# Substitutions in a minibinder designed against UPF0102 protein HND53_12815

The target was UPF0102 protein HND53_12815 from Pseudomonadota.

Target sequence: MKAKSSGKQAEDIAKNYLVERAIKIVSRNFHSRFGEIDIIGIDNDILIFFEIRYRKNEHFLSAVETVDQHKCKKIVITSEVYLNKHKKYQSYFCRYDVITISGALEQPVIEWIKNAFQA

Starting binder sequence: MSSSFFEGFSFEDVLELFRIFLENGLHRAKRIQLLSGSPAAKEFEKEFDEYINAFLEFLREFFE

Computed backbone of the complex, before any changes:
Amino acid sequence: MKAKSSGKQAEDIAKNYLVERAIKIVSRNFHSRFGEIDIIGIDNDILIFFEIRYRKNEHFLSAVETVDQHKCKKIVITSEVYLNKHKKYQSYFCRYDVITISGALEQPVIEWIKNAFQA
Amino acid sequence: MSSSFFEGFSFEDVLELFRIFLENGLHRAKRIQLLSGSPAAKEFEKEFDEYINAFLEFLREFFE
């Protein structure tokens, strides 16, 4: 089976959405033994760590629970691993954003939540 | 018995995280020093405070 999962398709949609809005994508699916970051991009001198959430049929209240505290901590830790490996970005401000994608993937509703959580 | 956040992490993993946080922290402090007196320095100082608080939270969770 070679069909992409809904999560992978949502990540592609988010990537295209961000590129259309002039975000330079510098990494996708960055893994560490402590966690994973879906997309890493640059907006001017800001390094942004993106978590992508897909909700096909979820009600509005489920969106409030899309990124729990545990997941946020893993993303923050993994971002520090990334910065440690990529010293050239050590001078950048860092930000943690969430992209929510909901509805049918053929016509998704996309929301960009800037500064969704902090270190 | 089990640490909720550190479940599945070896002690070596935790030491590696401490090393990473310390190394990145030194760079953040250096950046603030180099930008001293500029408007950007205040924003980096706030970021550094948040960074230090996150690191301390790590230590607390590990040693609970």
């Amino acid at each position: 089976m070679k069909a992409k999962s809904s999560g992978k398709q949502a990540e592609d949609i988010a990537k295209n959405y961000l590129v259309e809005r002039a975000i330079k994508i510098v990494s996708r699916n960055f893994h560490s033994r402590f966690g994973e970051i879906d997309i890493i991009g640059i907006d001017n001198d800001i390094l942004i760590f993106f978590e992508i959430r897909y909700r096909k049929n979820e009600h509005f209240l489920s969106a409030v629970e899309t990124v729990d505290q545990h997941k946020c901590k893993k993303i923050v830790i993994t971002s520090e691993v990334y910065l440690n490996k990529h010293k050239k970005y050590q001078s950048y401000f860092c930000r943690y954003d969430v992209i929510t994608i909901s509805g049918a993937l053929e016509q998704p509703v996309i929301e960009w939540i800037k500064n969704a959580f902090q270190a | 018995m089990s640490s909720s956040f550190f479940e599945g992490f070896s002690f070596e993993d935790v030491l590696e995280l401490f090393r990473i946080f310390l190394e990145n922290g030194l760079h953040r402090a250096k950046r603030i020093q180099l930008l001293s007196g500029s408007p950007a320095a205040k924003e980096f100082e706030k970021e550094f405070d948040e960074y230090i608080n996150a690191f301390l939270e790590f230590l607390r969770e590990f040693f609970e």

All structures and effects reported here came from computer predictions of the complex, not from measurement.

## 1. S4N+F5Y

S4N+F5Y was predicted to bind about as well as the starting design, which remained the reference. In the binder's N-terminal loop, Ser4 had grazed target His70, and Asn4 found no lasting partner. Binder Phe5 had rested against target Lys73, Lys74 and Ile77. Tyr5 kept the last two contacts and hydrogen-bonded to the backbone of target Phe34, with no evident net gain.

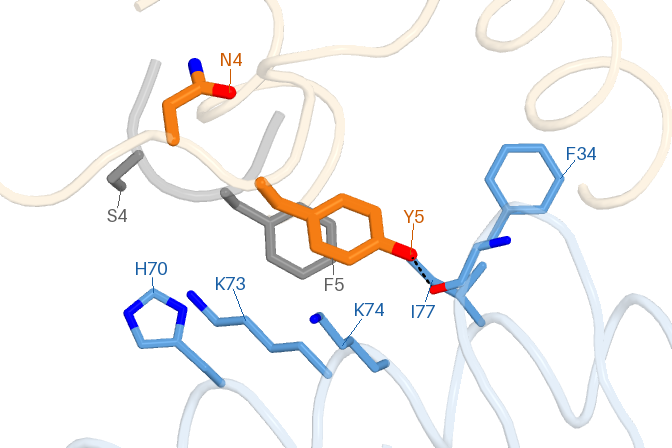
S4N+F5Y beside target Phe34, His70, Lys73, Lys74 and Ile77, with old side chains in gray, new ones in orange and target residues in blue. Dashes in these pictures mark polar contacts in a single prediction; the text counts only contacts that most of the models share.

## 2. F5H+R28S

Predicted binding was far worse with F5H+R28S. The complex could not be modelled reliably, so the new contacts were unknown. The pair replaced the nonpolar ring at binder position 5 with a smaller, polar one and removed Arg28, in the binder's first helix, which had formed a salt bridge with target Glu80. Either change could have been responsible.

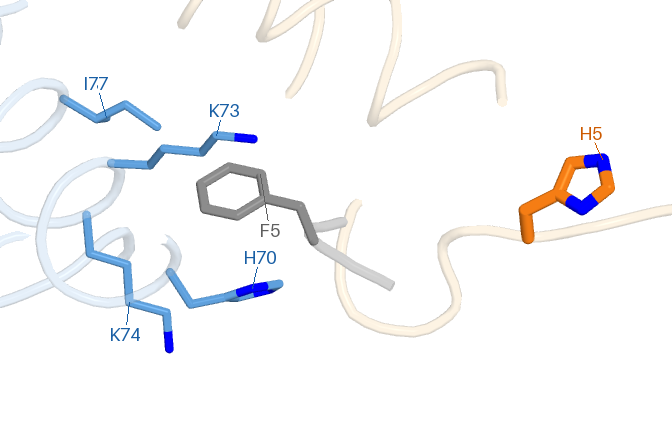
F5H near target His70, Lys73, Lys74 and Ile77, with the candidate laid onto the reference pose.

## 3. R28K+E50K

R28K+E50K left predicted binding essentially unchanged and was not kept. Binder Lys28 retained a positive charge but only brushed target Glu80 and Leu83. In the binder's second helix, Lys50 hydrogen-bonded to target Gln118, which Glu50 had scarcely reached. Either the salt bridge was dispensable while a positive charge stayed nearby, or the new bond offset its loss.

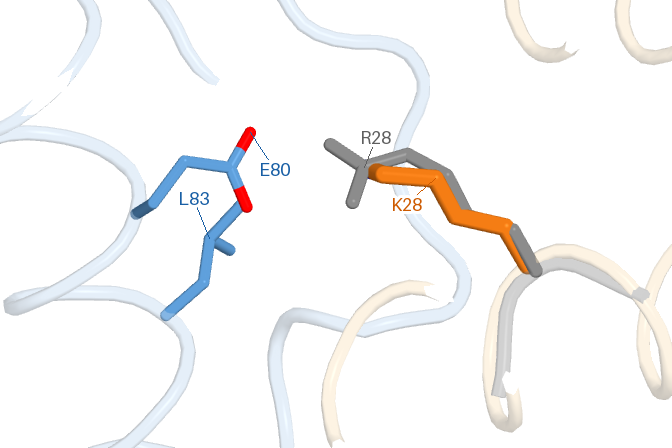
R28K with target Glu80 and Leu83.

## 4. I20A

The I20A candidate was predicted to bind much worse than the reference. Ile20, in the binder's first helix, had lain against Glu80, Val81 and Asn84 of a target helix, whereas Ala20 reached only Asn84. Binder Phe5 also lost contact with target Lys73. Shortening the side chain probably left a nonpolar gap, for which a new hydrogen bond from binder His27 to target Gln90 did not compensate.

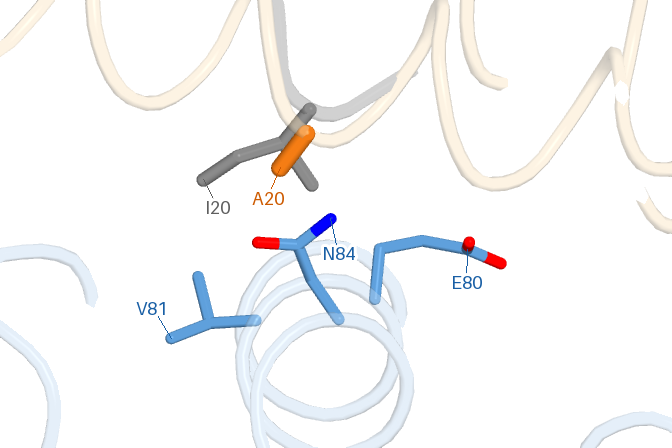
I20A with target Glu80, Val81 and Asn84.

## 5. I20H+N24T

With I20H+N24T, the binder was expected to bind far worse. No dependable arrangement of the two chains emerged. Binder Asn24, one turn from Ile20, had hydrogen-bonded to target Asn84, Gln90 and both the side chain and backbone of Glu80. Threonine may have disturbed this network, or histidine may have fitted poorly beside target Val81; the two effects could not be separated.

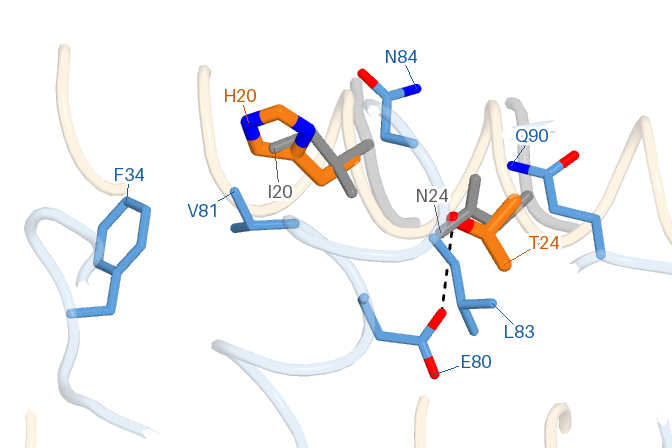
I20H+N24T with target Phe34, Glu80, Val81, Leu83, Asn84 and Gln90.

## 6. E23S+N24M

E23S+N24M was also predicted to bind much worse. In the binder's first helix, Ser23 preserved the hydrogen bond that Glu23 had made to target Asn84. Met24 leaned against target Leu83 and Asn84 but made none of the hydrogen bonds of Asn24. Binder Ile20 lost target Val81 and Asn84, and binder Asp13 lost target Phe34. These changes suggested that a long, nonpolar residue suited position 24 poorly, although it was not tested alone.

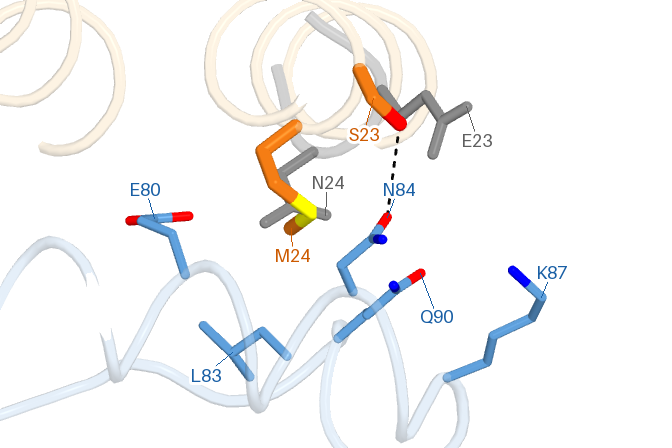
E23S+N24M with target Glu80, Leu83, Asn84, Lys87 and Gln90.

## 7. Y51H

Y51H was predicted to bind better and became the reference. Tyr51, in the binder's second helix, had simply rested against target Glu80, whereas His51 hydrogen-bonded to it. The smaller ring plausibly placed a donor where the carboxylate could accept it. Binder Asn24 lost its close packing with target Asn84 but kept its hydrogen bonds.

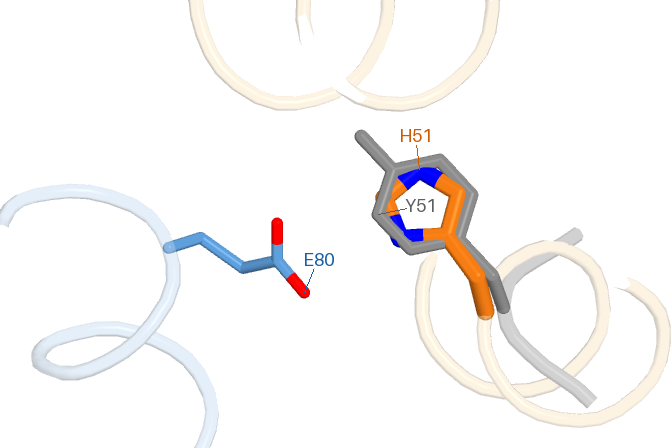
Y51H with target Glu80.

## 8. L17M+H27W

Adding L17M+H27W gave better predicted binding, and both substitutions were carried forward. In the binder's first helix, Met17 met target Phe34 and Ile77 as Leu17 had, and Trp27 replaced His27 against target Gln90. Binder His51 gained packing with target Glu80, and binder Phe58 with target Lys73, while the bond from binder Asn24 to target Gln90 was among the contacts lost. A flexible methionine or a broader ring may have improved the fit, but the contacts did not single out either.

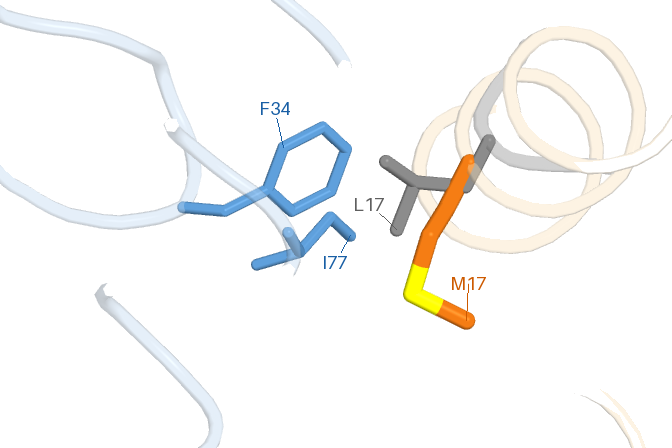
L17M with target Phe34 and Ile77.

## 9. R28F

The single substitution R28F was predicted to bind far worse than the new reference. The salt bridge to target Glu80 disappeared, and binder Phe28 made no persistent contact. Binder Arg31 and Phe44 both lost target Tyr92, although binder Asn24 and Trp27 gained hydrogen bonds to target Gln90. Taken with the serine and lysine candidates, this suggested that position 28 needed a positive charge near the target's carboxylate.

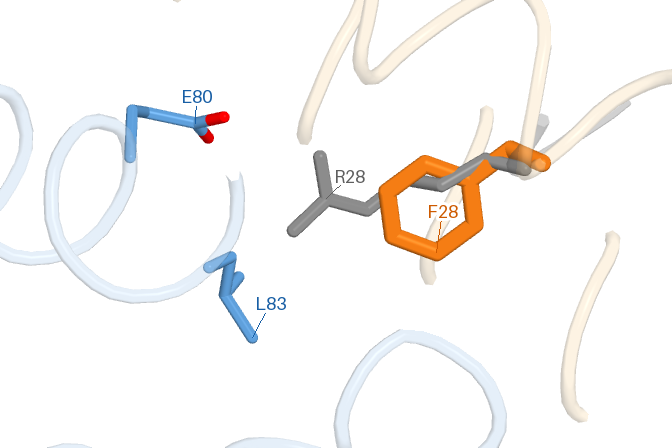
R28F with target Glu80 and Leu83.

## 10. A54F

A54F made little difference to predicted binding and was not adopted. Ala54, in the binder's second helix, had touched only target Ala119, and Phe54 reached Lys73 and Val76 as well. However, binder His51 lost its hydrogen bond and packing with target Glu80, and binder Arg31 lost its bond to the backbone of target Tyr92. The gains and losses may have cancelled.

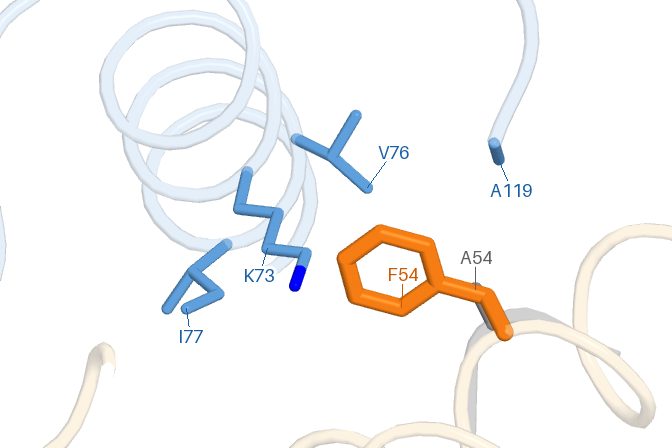
A54F with target Lys73, Val76, Ile77 and Ala119.

## 11. N24S+F58L

The N24S+F58L candidate was predicted to bind better and replaced the reference. Binder Ser24 gave up the bond to the backbone of target Glu80 but still hydrogen-bonded to Glu80 and Asn84, and now sat snugly against Glu80. In the second helix, binder Phe58 had contacted target Lys73, whereas Leu58 only skimmed Ile77. Binder Phe9, Ile20 and Glu23 gained packing with target Lys74, Phe34 and Asn84, respectively, while a few other contacts lapsed. The smaller side chains may have let the helices settle more favorably, but neither substitution was isolated.

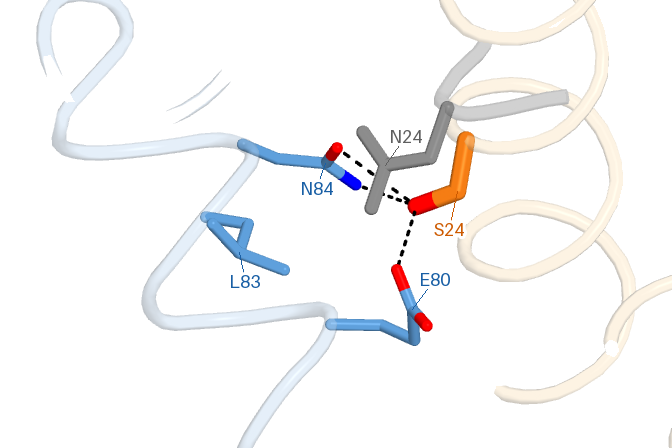
N24S with target Glu80, Leu83 and Asn84.

## 12. N53R+A54F

For N53R+A54F, predicted binding was about the same, and the reference stood. Neither asparagine nor arginine at position 53, in the binder's second helix, engaged the target consistently. Binder Phe54 added target Lys73, Val76 and Ile77 to the Ala119 contact, and binder Phe21 regained contact with target Glu80. The larger footprint again brought no advantage, for reasons the contacts did not reveal.

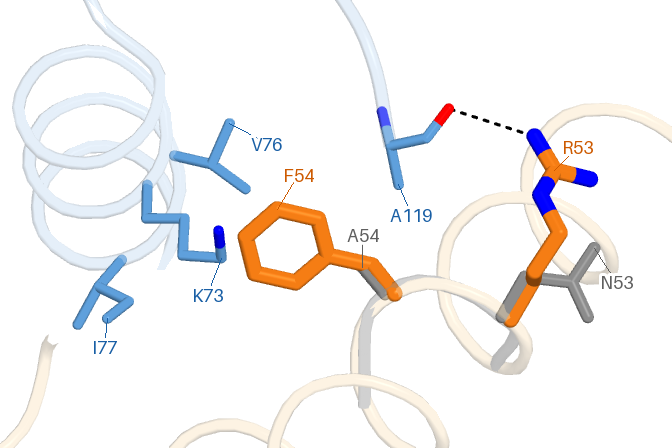
N53R+A54F with target Lys73, Val76, Ile77 and Ala119.

## 13. M17V+I20V

M17V+I20V was expected to bind comparably to the reference and was set aside. Binder Val17 still contacted target Phe34 and Ile77. Binder Val20 lost target Phe34 but kept Glu80 and Val81, and its backbone hydrogen-bonded to Asn84. Binder Asp13 gained contact with target Phe34, and binder Glu16 formed a salt bridge with target Arg33. Valine, unlike alanine at position 20, apparently retained enough nonpolar bulk, perhaps helped by these adjustments.

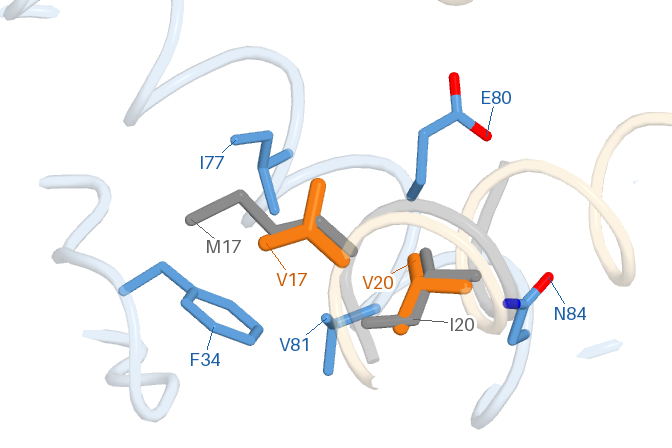
M17V+I20V with target Phe34, Ile77, Glu80, Val81 and Asn84.

## 14. M17Y+A54K

Predicted binding became far worse with M17Y+A54K. The binder's placement was too uncertain to assign contacts. Tyrosine may have been too bulky for the site at target Phe34 and Ile77, which had accepted leucine, methionine and valine. Alternatively, binder Lys54 may have been repelled by target Lys73, which phenylalanine had reached from the same position.

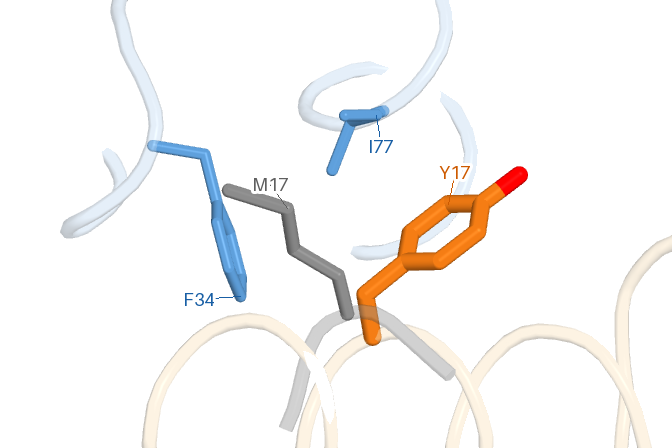
M17Y with target Phe34 and Ile77.

## 15. I20R

I20R was predicted to bind much worse than the reference. Binder Ile20 had fitted against target Phe34, Glu80 and Val81, and with arginine no credible complex was obtained. A long, charged side chain probably could not be accommodated in this largely nonpolar site, despite the nearby glutamate.

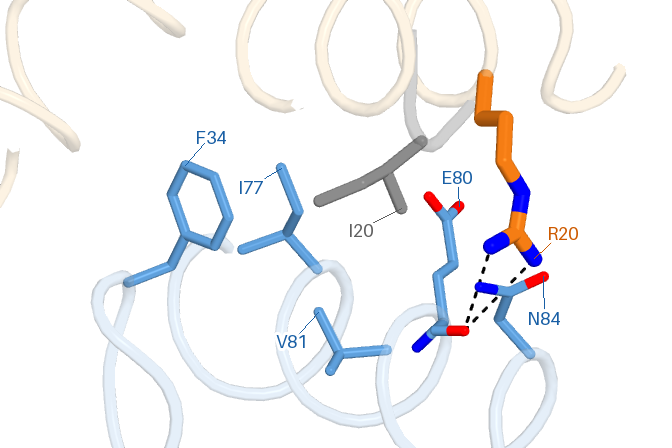
I20R with target Phe34, Ile77, Glu80, Val81 and Asn84.

## 16. F44H

F44H had no appreciable effect on predicted binding and was not retained. Phe44, in the binder's second helix, had contacted target Tyr92 and Phe93, whereas His44 kept only Phe93. A smaller, more polar ring therefore appeared sufficient here.

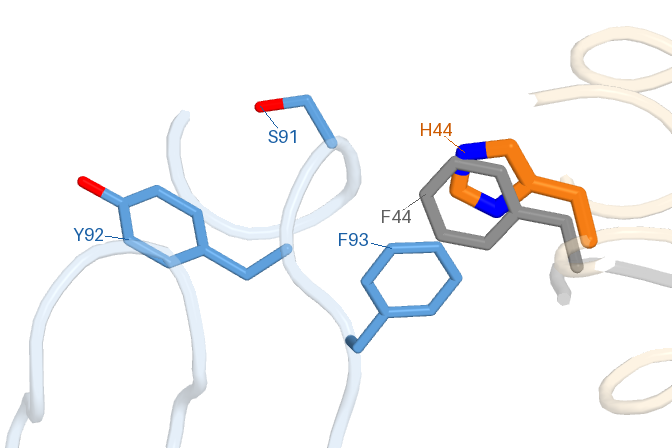
F44H with target Ser91, Tyr92 and Phe93.

## Final design and target preferences

The best design overall was candidate 11, carrying L17M+N24S+H27W+Y51H+F58L. Its interface was modelled with confidence, and it was predicted to bind far better than the starting design.

Final binder sequence: MSSSFFEGFSFEDVLEMFRIFLESGLWRAKRIQLLSGSPAAKEFEKEFDEHINAFLELLREFFE

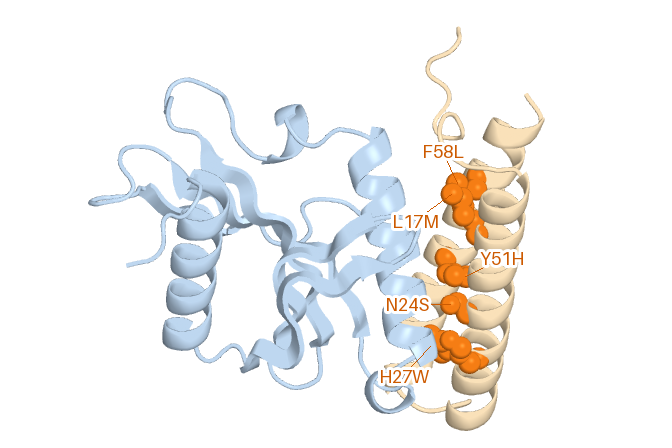
The final complex, with the target in pale blue, the binder in pale orange and side chains that differ from the start as orange spheres.

The predictions favored medium-sized nonpolar residues facing target Phe34, Ile77 and Val81: methionine, leucine or valine at binder position 17, and isoleucine or valine at position 20. Around target Glu80, they favored a small hydrogen-bonding residue at binder position 24 that also reached target Asn84, a positive charge at 28 and histidine at 51. Binder Trp27 covered target Leu83 and Gln90, although its benefit, like those of Met17, Ser24 and Leu58, was seen only in a pair.

Aromatic residues at binder positions 5 and 44 lay against target Ile77 and Phe93, respectively. Binder Asp13 and Glu61 formed salt bridges with target Arg33 and Lys73, but their importance was not tested. Extra bulk at binder position 54 brought no predicted gain.

The predictions argued most clearly against alanine or arginine at binder position 20 and phenylalanine at 28. Histidine at 5 or 20, tyrosine at 17, threonine or methionine at 24, serine at 23 or 28 and lysine at 54 each appeared only in a pair predicted to bind far worse, so they warranted caution without being individually ruled out.